Engineering an antibody Fv against a STAS/SEC14 domain protein

The surface covered by the antibody was a largely hydrophobic patch of helices and loops, bordered by charged residues, on a STAS/SEC14 domain-containing protein from Chloroflexi bacterium RBG_13_60_9. All structures and binding outcomes here came from computation, not experiment.

Target sequence: MDQRELMITMEEKPNYLYVYTSGIRTRDTVKEITMKVFTAALEKHLSKVLIDIRDLNGLFGFLDIYFFVTEVLKDLHGKGVDQVAVIDIRRSPRPSWFLEPVAQHRGFNFRVFAEDESARKWLSG

Starting Fv: VH: EVQLVESGGSVVQPGRALRLSCAASGITSKYALLYWVRQAPGKGLEWLGYIPSDSDEAYYADSVKGRFTISRDNSKNTLYLQMNSLRIEDTAVYYCAKFWMDLDGEVEIKMVWGQGTTVTVSS VL: QSVLTQPRSVSGSPGQSVTISCTGTSSDVGRLNAVSWYQQHPGKAPKFMIYDDSKRASGVPDRFSGSKSGNTASLIISGLQAEDEADYYCSSEISETSLVFGGGTQLTVL

Structure prediction before any mutation:
């Protein structure tokens, strides 16, 4: 399958940007999603993002997380988004568990959740 | 510094089983991939499989799937390779390797290999 | 046979450059397949040299570089030195859960 079917839906909530994505998860699509989401959040003056990737298929493995943190996030630090909750039902066991500690080491407050309720609760705190 | 030491290699007959150990020392990340690789005499490297350091799910090359099992014991900082139904073609030096992100300073990818342990399968 | 094809041997003189190739199909060495390179001296464990096609591992001299174009990954060694004489292996992540090594290339420094 190719990446033509990437879908990104965004909805402004009072205190955060809600994002839903579906399609094929690759370095290219993850970069596109990230850039579009940060741009939209900044335009709306929102510092918090809730992104649902449960329908974004494919592994995002060890070197992909390295790429994401070092090539995608490097120019986004301090740009206004300071809290990102990621909903991913295919959480464990997977290399994507490394996203939280690696992103935090680089100054990004990312957390991964298995369901909406815990993610929304974390964003409200 | 991270060091890996394999042990358990020996001379065994075809059809027997053998368990290899890989002991890790030094400061290590718990977010790592742990590999087994072998090299038959005069031949190239053959990847056998891996297990993430924080997971019980291992992945295998087709050549050993069903006969070999990779596991780990984090309390002992040790990786294992259980080899069943050994064949003459399993004769090789067996290496373990650890592949991880070093988060101190700039994020770097690191890898270290053990010295290898020799398994000889002969009748 | 490995799905990754390397030449059996290459040679060069001190100070020259050599290139070691690693070729596969578009599903084995393509845009989505991360390629790594390893050096192995006789009787020693492999040494990690290049990862993610072109990134140099820590402590590896800058005369070692990697690239990938089409379905061929390349290890380039410039300014050859006697200690570069070794076997070189590529590896590729051929699926989300599988990795494979190339057959290896013997580099001789004359």
């Amino acid at each position: 399958m190719d990446q033509r079917e990437l879908m990104i839906t965004m909805e402004e909530k009072p205190n955060y940007l809600y994002v839903y994505t579906s399609g094929i998860r690759t370095r290219d699509t993850v970069k596109e999603i990230t850039m579009k989401v940060f741009t939209a959040a900044l335009e709306k003056h929102l510092s918090k993002v809730l992104i649902d990737i449960r329908d974004l298929n494919g592994l995002f493995g060890f070197l992909d997380i390295y790429f994401f943190v070092t090539e995608v996030l490097k120019d986004l630090h301090g740009k206004g988004v300071d809290q990102v909750a990621v909903i991913d039902i295919r959480r464990s066991p997977r290399p994507s568990w490394f996203l939280e500690p690696v992103a935090q080491h680089r100054g990004f407050n990312f957390r991964v959740f298995a369901e909406d309720e815990s993610a929304r609760k974390w964003l409200s705190g | 510094e991270v060091q890996l030491v394999e042990s358990g290699g020996s001379v065994v007959q075809p059809g027997r089983a053998l368990r290899l150990s890989c002991a890790a020392s030094g400061i290590t990340s718990k977010y790592a991939l742990l590999y087994w690789v072998r090299q038959a005499p005069g031949k190239g490297l053959e990847w056998l499989g891996y297990i993430p350091s924080d997971s019980d799910e291992a992945y295998y090359a087709d050549s050993v799937k069903g006969r070999f099992t990779i596991s780990r014991d984090n309390s002992k900082n040790t990786l294992y390779l259980q080899m069943n139904s050994l064949r003459i073609e399993d004769t090789a030096v067996y290496y373990c390797a650890k592949f991880w992100m070093d988060l101190d300073g700039e994020v770097e990818i690191k890898m270290v290999w053990g010295q290898g342990t020799t398994v000889t399968v002969s009748s | 046979q490995s799905v990754l094809t390397q030449p059996r041997s290459v040679s060069g003189s001190p100070g020259q450059s050599v290139t070691i190739s690693c070729t596969g199909t578009s599903s084995d060495v393509g845009r989505l397949n991360a390629v790594s390179w390893y050096q192995q001296h006789p009787g020693k464990a492999p040494k990690f040299m290049i990862y993610d096609d072109s990134k140099r591992a820590s402590g590896v001299p800058d005369r070692f570089s990697g690239s990938k174009s089409g379905n061929t990954a390349s290890l380039i060694i410039s300014g050859l030195q006697a200690e570069d004489e070794a076997d070189y292996y590529c590896s590729s992540e051929i699926s989300e859960t599988s990795l494979v090594f190339g057959g290896g290339t013997q580099l001789t420094v004359l």

HC and LC mark the antibody's heavy and light chains, each numbered sequentially. Initially, HC CDR3 lay across target Phe62, Leu63, Tyr66 and Val102, while HC CDR1 and CDR2 met target Phe98. Each step was compared with the parent sequence, the best design up to that point.

Step 1. HC F99Y was combined with LC E96D and T97D, all in the CDR3 loops. HC Phe99 had rested on target Phe62 and Leu63 and LC Glu96 on target Leu59, while LC Thr97 had no stable partner. Predicted affinity increased, and the variant became the parent sequence. LC Asp97 met target Gly61 and Phe62, hydrogen bonding to the latter's backbone. The other mutated residues kept their contacts, although LC Arg31 lost its salt bridge to target Asp28. The new hydrogen bond may have contributed, but no mutation was tested alone.

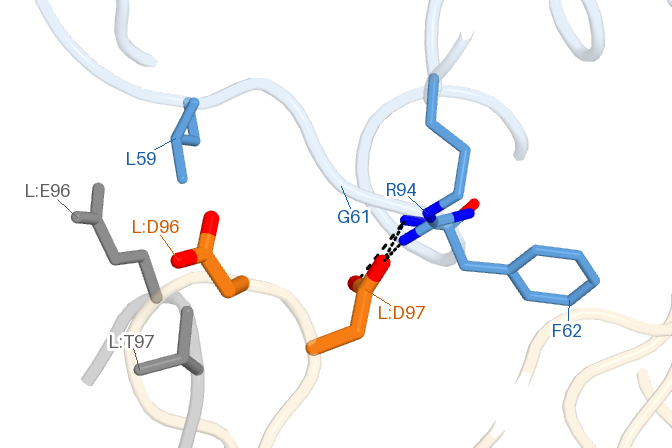
LC E96D and T97D near target Leu59, Gly61, Phe62 and Arg94, with old side chains gray, new ones orange and target residues blue. Here and below, any dashes link polar atoms that lie close in one sampled model; a bond that most other predictions lack is treated as absent in the text.

Step 2. HC V107P replaced a CDR3 valine that touched target Tyr66, Thr70 and Arg106. Predicted binding was far weaker. The antibody docked differently, with the proline only grazing target Leu63. Proline restricts the backbone and lacks an amide hydrogen, so it probably distorted the loop.

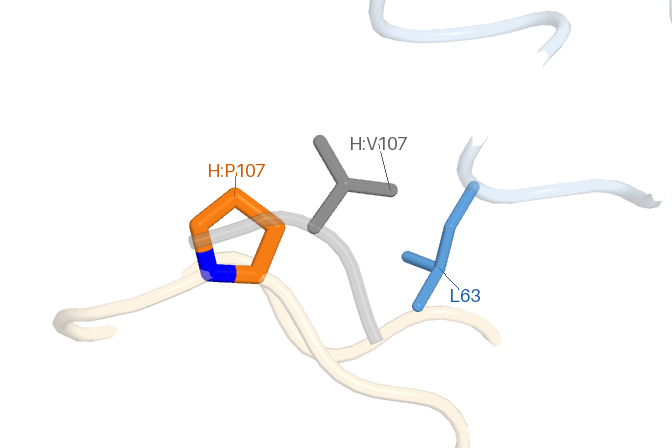
HC V107P near target Leu63, with the parent overlaid on the variant's pose.

Step 3. HC P52S changed a CDR2 proline that had no consistent target contact. The variant was about level by the score and was not retained. The serine brushed target Pro93 and Phe98, HC Tyr59 gained packing on target Pro93, and LC Asp97 lost packing on target Phe62. These small changes may have offset one another.

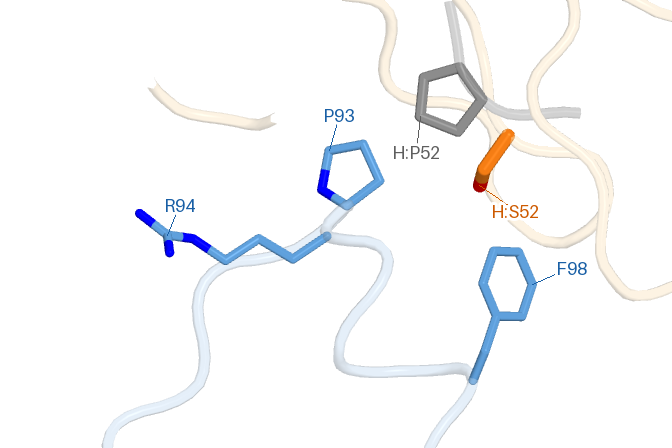
HC P52S near target Pro93, Arg94 and Phe98.

Step 4. HC D54R, Y99L and V107P were made together. In CDR2, HC Asp54 had touched target Phe98; HC Tyr99 had covered target Phe62 and Leu63, and HC Val107 target Tyr66, Thr70 and Arg106. The combination underperformed in silico. In a shifted pose, HC Arg54 had no lasting contact, HC Leu99 kept only target Phe62, and HC Pro107 only target Tyr66. Step 2 made the proline the leading suspect, although the penalty here was smaller.

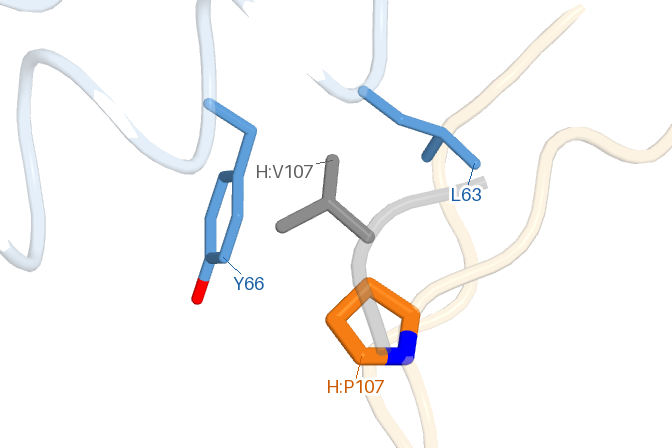
HC V107P near target Leu63 and Tyr66, with the parent overlaid on the variant's pose.

Step 5. HC P52S and V107P were joined by LC N33H in CDR1. Of the original residues, only HC Val107 had steadily engaged the target, around Tyr66. Predicted affinity decreased sharply. LC His33 reached target Leu59, but the antibody shifted, separating LC Tyr51 and Lys55 from target Tyr66 and HC Leu103 from target Val102. The new proline was again the likely cause.

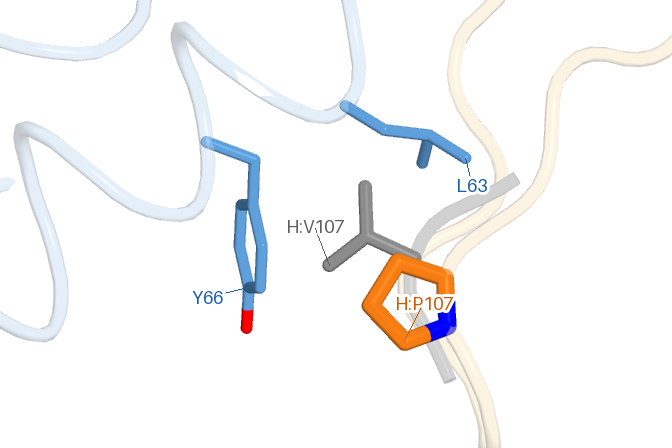
HC V107P beside target Leu63 and Tyr66, with the parent superimposed on the variant's pose.

Step 6. HC M101Y in CDR3 accompanied LC K55Y in CDR2 and LC E93I in CDR3. HC Met101 had contacted target Phe62, Tyr66 and Val102, LC Lys55 had touched target Tyr66, and LC Glu93 had no regular partner. The variant was far inferior by the score. In a different binding orientation, HC Tyr101 lay against target Trp97 and Phe98, hydrogen bonding to the former's backbone, and LC Tyr55 met target Leu63. A rigid ring may not have fitted where flexible methionine had, though its effect was not isolated.

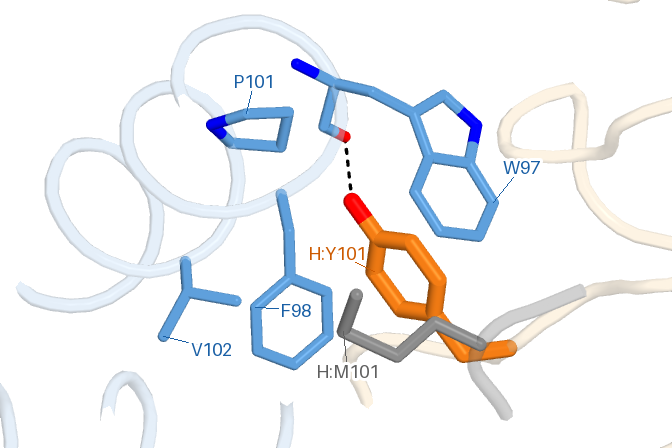
HC M101Y near target Trp97, Phe98, Pro101 and Val102, with the parent overlaid on the variant's pose.

Step 7. HC M101L, L103I and G105R all fell in CDR3. HC Met101 had sat among target Phe62, Tyr66 and Val102, HC Leu103 against target Val102 and His105, and HC Gly105 just within reach of target Arg106. Together the mutations were expected to hurt greatly. HC Ile103 lost target Val102 but kept its backbone hydrogen bond to target His105, and the other contacts persisted. So small a difference did not explain the size of the penalty.

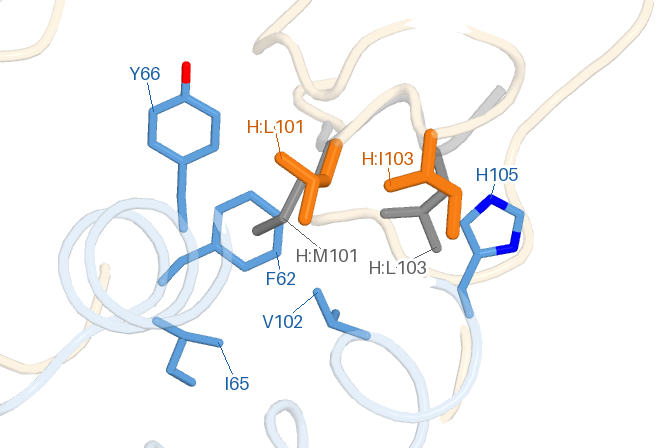
HC M101L and L103I near target Phe62, Ile65, Tyr66, Val102 and His105.

Step 8. LC I94A shortened a CDR3 side chain with no sustained target contact. This variant outperformed the parent sequence in silico and replaced it. The alanine made no steady contact either, but HC Tyr59 gained a hydrogen bond to target Ser92 and packing on target Pro93, while LC Lys55 exchanged contact with target Tyr66 for a salt bridge to target Glu71. The benefit was presumably indirect, with reduced bulk letting nearby loops settle.

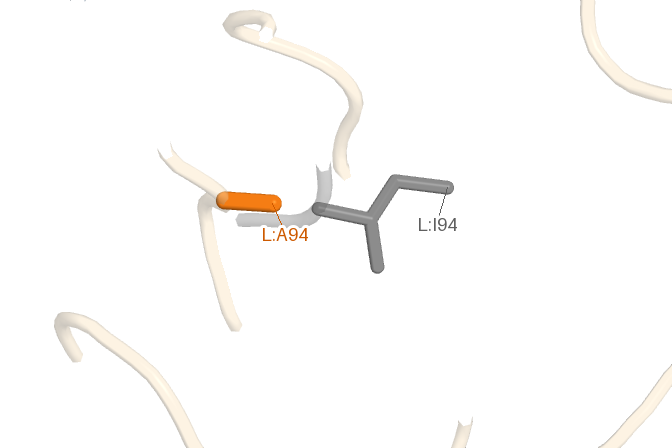
LC I94A, with no target residue close enough to be drawn.

Step 9. HC L33F, Y50F and E106D altered CDR1, CDR2 and CDR3, respectively. HC Leu33 had touched target Phe62, HC Tyr50 had skimmed target Pro93, and HC Glu106 had no stable partner. Predicted binding was essentially unchanged, so the parent sequence stayed. Both phenylalanines reached target Arg94, but HC Glu57 and Tyr59 lost their hydrogen bonds to target Ser92, and HC Tyr99 left target Leu63. Gains and losses apparently balanced.

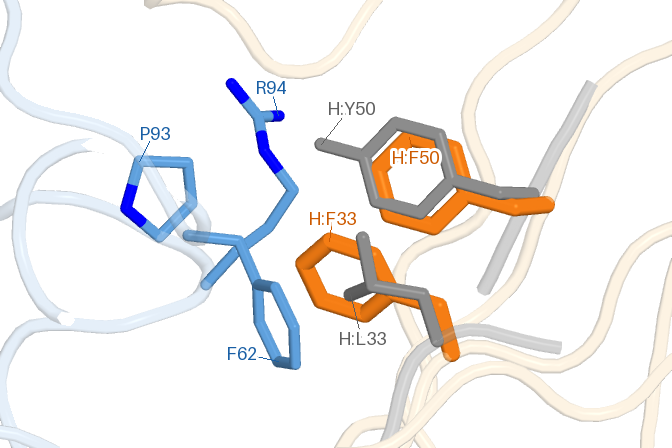
HC L33F and Y50F near target Phe62, Pro93 and Arg94.

Step 10. HC Y99L exchanged the ring lying on target Phe62 and Leu63 for an aliphatic side chain. The mutation was expected neither to help nor to hurt and was not kept. Leucine retained target Phe62, while LC Ala34 picked up target Leu63. Hydrophobic character thus seemed sufficient here without aromaticity.

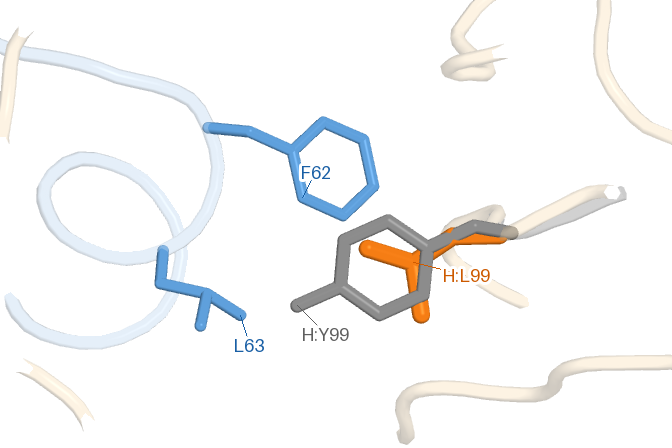
HC Y99L near target Phe62 and Leu63.

Step 11. HC Y99E put a carboxylate at the same site beside target Phe62 and Leu63. A large decrease in predicted affinity followed. Glutamate still touched target Phe62 and formed a salt bridge with target Arg94, but the pose moved, and polar links to target Ser92 and Glu71 disappeared. Since leucine had been tolerated, burying a charge among nonpolar groups probably cost more than the new salt bridge returned.

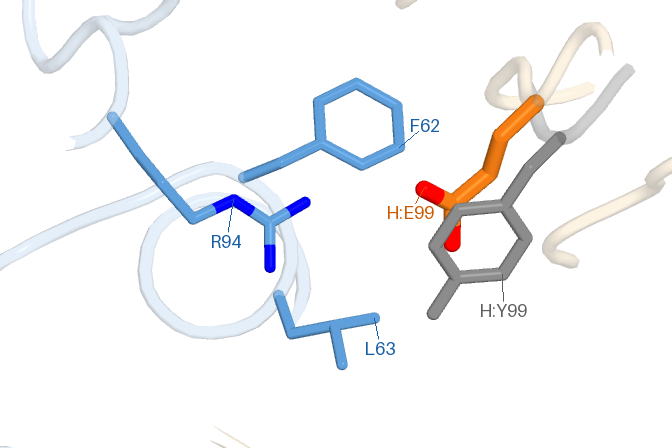
HC Y99E near target Phe62, Leu63 and Arg94.

Step 12. LC E93I replaced a glutamate that, in the current parent sequence, rested against target Leu63. By the score, the variant was inferior. Isoleucine kept that contact, and LC Ala34 also reached target Leu63, so the contacts offered no explanation. Glutamate may have had a structural role within the antibody.

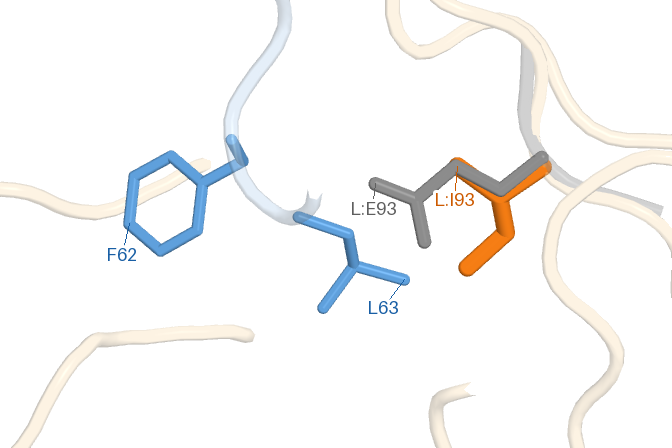
LC E93I near target Phe62 and Leu63.

Step 13. HC L33I, M101V and E106Y were combined. HC Leu33 had met target Phe62, HC Met101 had spanned target Phe62, Ile65, Tyr66 and Val102, and HC Glu106 had no steady partner. Predicted binding was weaker. HC Ile33 added target Arg94, but HC Val101 reached only target Phe62 and Phe98, and the hydrogen bonds to target Ser92 were lost. Valine was plausibly too short to replace methionine, although the other mutations could have contributed.

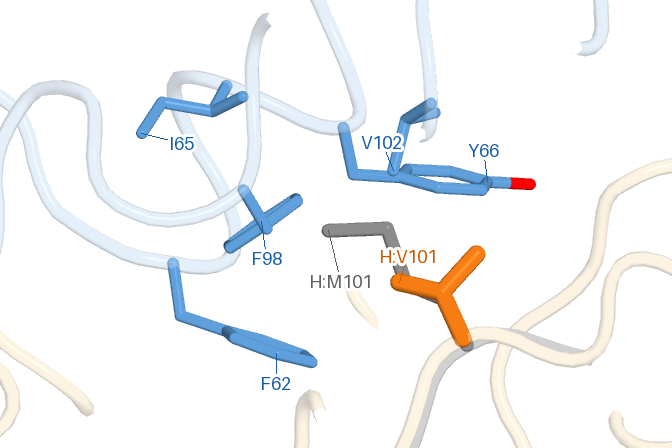
HC M101V near target Phe62, Ile65, Tyr66, Phe98 and Val102.

Step 14. HC D54V and M101K were paired with LC K55H. HC Asp54 had touched target Phe98, HC Met101 had occupied the hydrophobic site around target Phe62, and LC Lys55 had formed a salt bridge with target Glu71. The variant underperformed severely in silico and could not be placed reliably on the target. A charge in the hydrophobic site and removal of the bridging lysine were possible reasons, but no dependable contacts supported either.

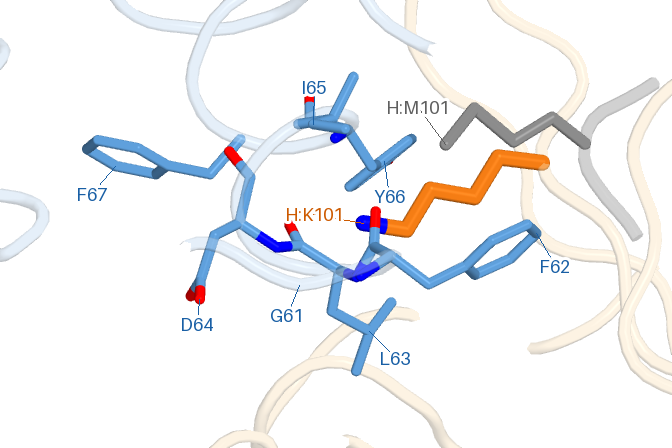
HC M101K near target residues Gly61 through Phe67, with the variant overlaid on the parent's pose.

Step 15. LC E93M, S95I and D96L made CDR3 more hydrophobic. LC Glu93 had touched target Leu63, and LC Asp96 had grazed target Leu59 and Pro93. LC Ser95 had contacted target Leu59 and hydrogen bonded to target Gly61 and Asp64. These mutations were expected to hurt. LC Met93 kept its contact and LC Leu96 packed more fully, but LC Ile95 made neither hydrogen bond, and the salt bridge to target Glu71 vanished. The added packing apparently could not replace those polar interactions.

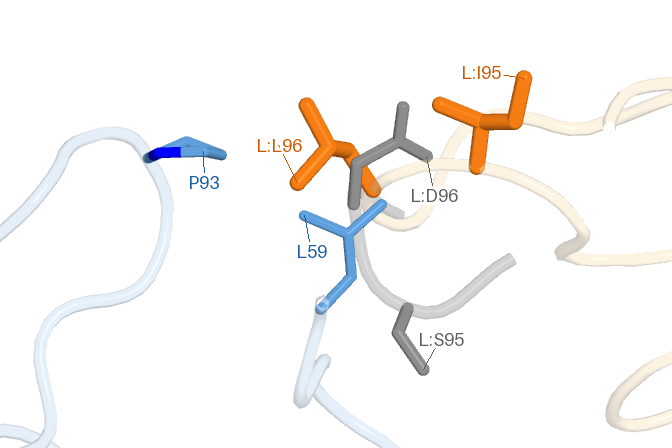
LC S95I and D96L near target Leu59 and Pro93, with the parent overlaid on the variant's pose.

The best design came from step 8 and carried HC F99Y with LC I94A, E96D and T97D. Its interface was modelled with confidence, and its predicted binding was far stronger than that of the starting Fv.

Final Fv: VH: EVQLVESGGSVVQPGRALRLSCAASGITSKYALLYWVRQAPGKGLEWLGYIPSDSDEAYYADSVKGRFTISRDNSKNTLYLQMNSLRIEDTAVYYCAKYWMDLDGEVEIKMVWGQGTTVTVSS VL: QSVLTQPRSVSGSPGQSVTISCTGTSSDVGRLNAVSWYQQHPGKAPKFMIYDDSKRASGVPDRFSGSKSGNTASLIISGLQAEDEADYYCSSEASDDSLVFGGGTQLTVL

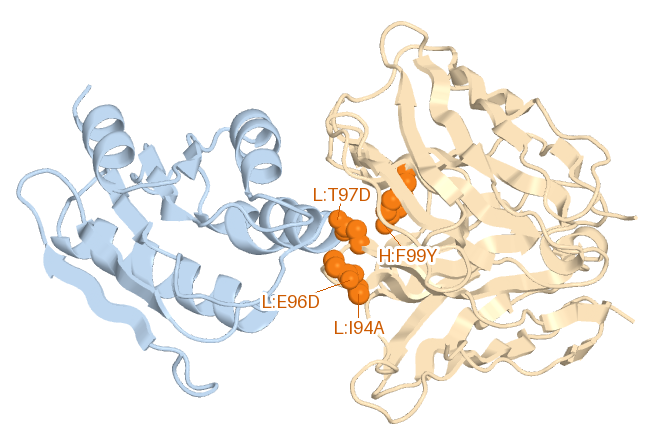
The final complex, with the target pale blue, the antibody pale orange and side chains that differ from the start as orange spheres.

The predictions favored a hydrophobic HC CDR3 over the target's helices. HC position 99 suited an uncharged residue such as tyrosine or leucine against target Phe62. Long, flexible HC Met101 spanned target Phe62, Ile65, Tyr66 and Val102, supported by aliphatic HC Leu103, Val107 and Ile109, while HC Tyr31 covered target Phe98 and Pro101. Around this core, the preferred design used polar partners: LC Ser95 for target Gly61 and Asp64, LC Asp97 for the target's Phe62 backbone and Arg94, HC Glu57 and Tyr59 for target Ser92, LC Asp52 for target Arg27, and LC Lys55 for target Glu71. Alanine was favored over isoleucine at LC position 94.

The predictions argued against proline at HC position 107, glutamate at HC position 99 and isoleucine at LC position 93. They also disfavored every variant that replaced HC Met101 or LC Ser95, although those residues were only ever changed alongside others.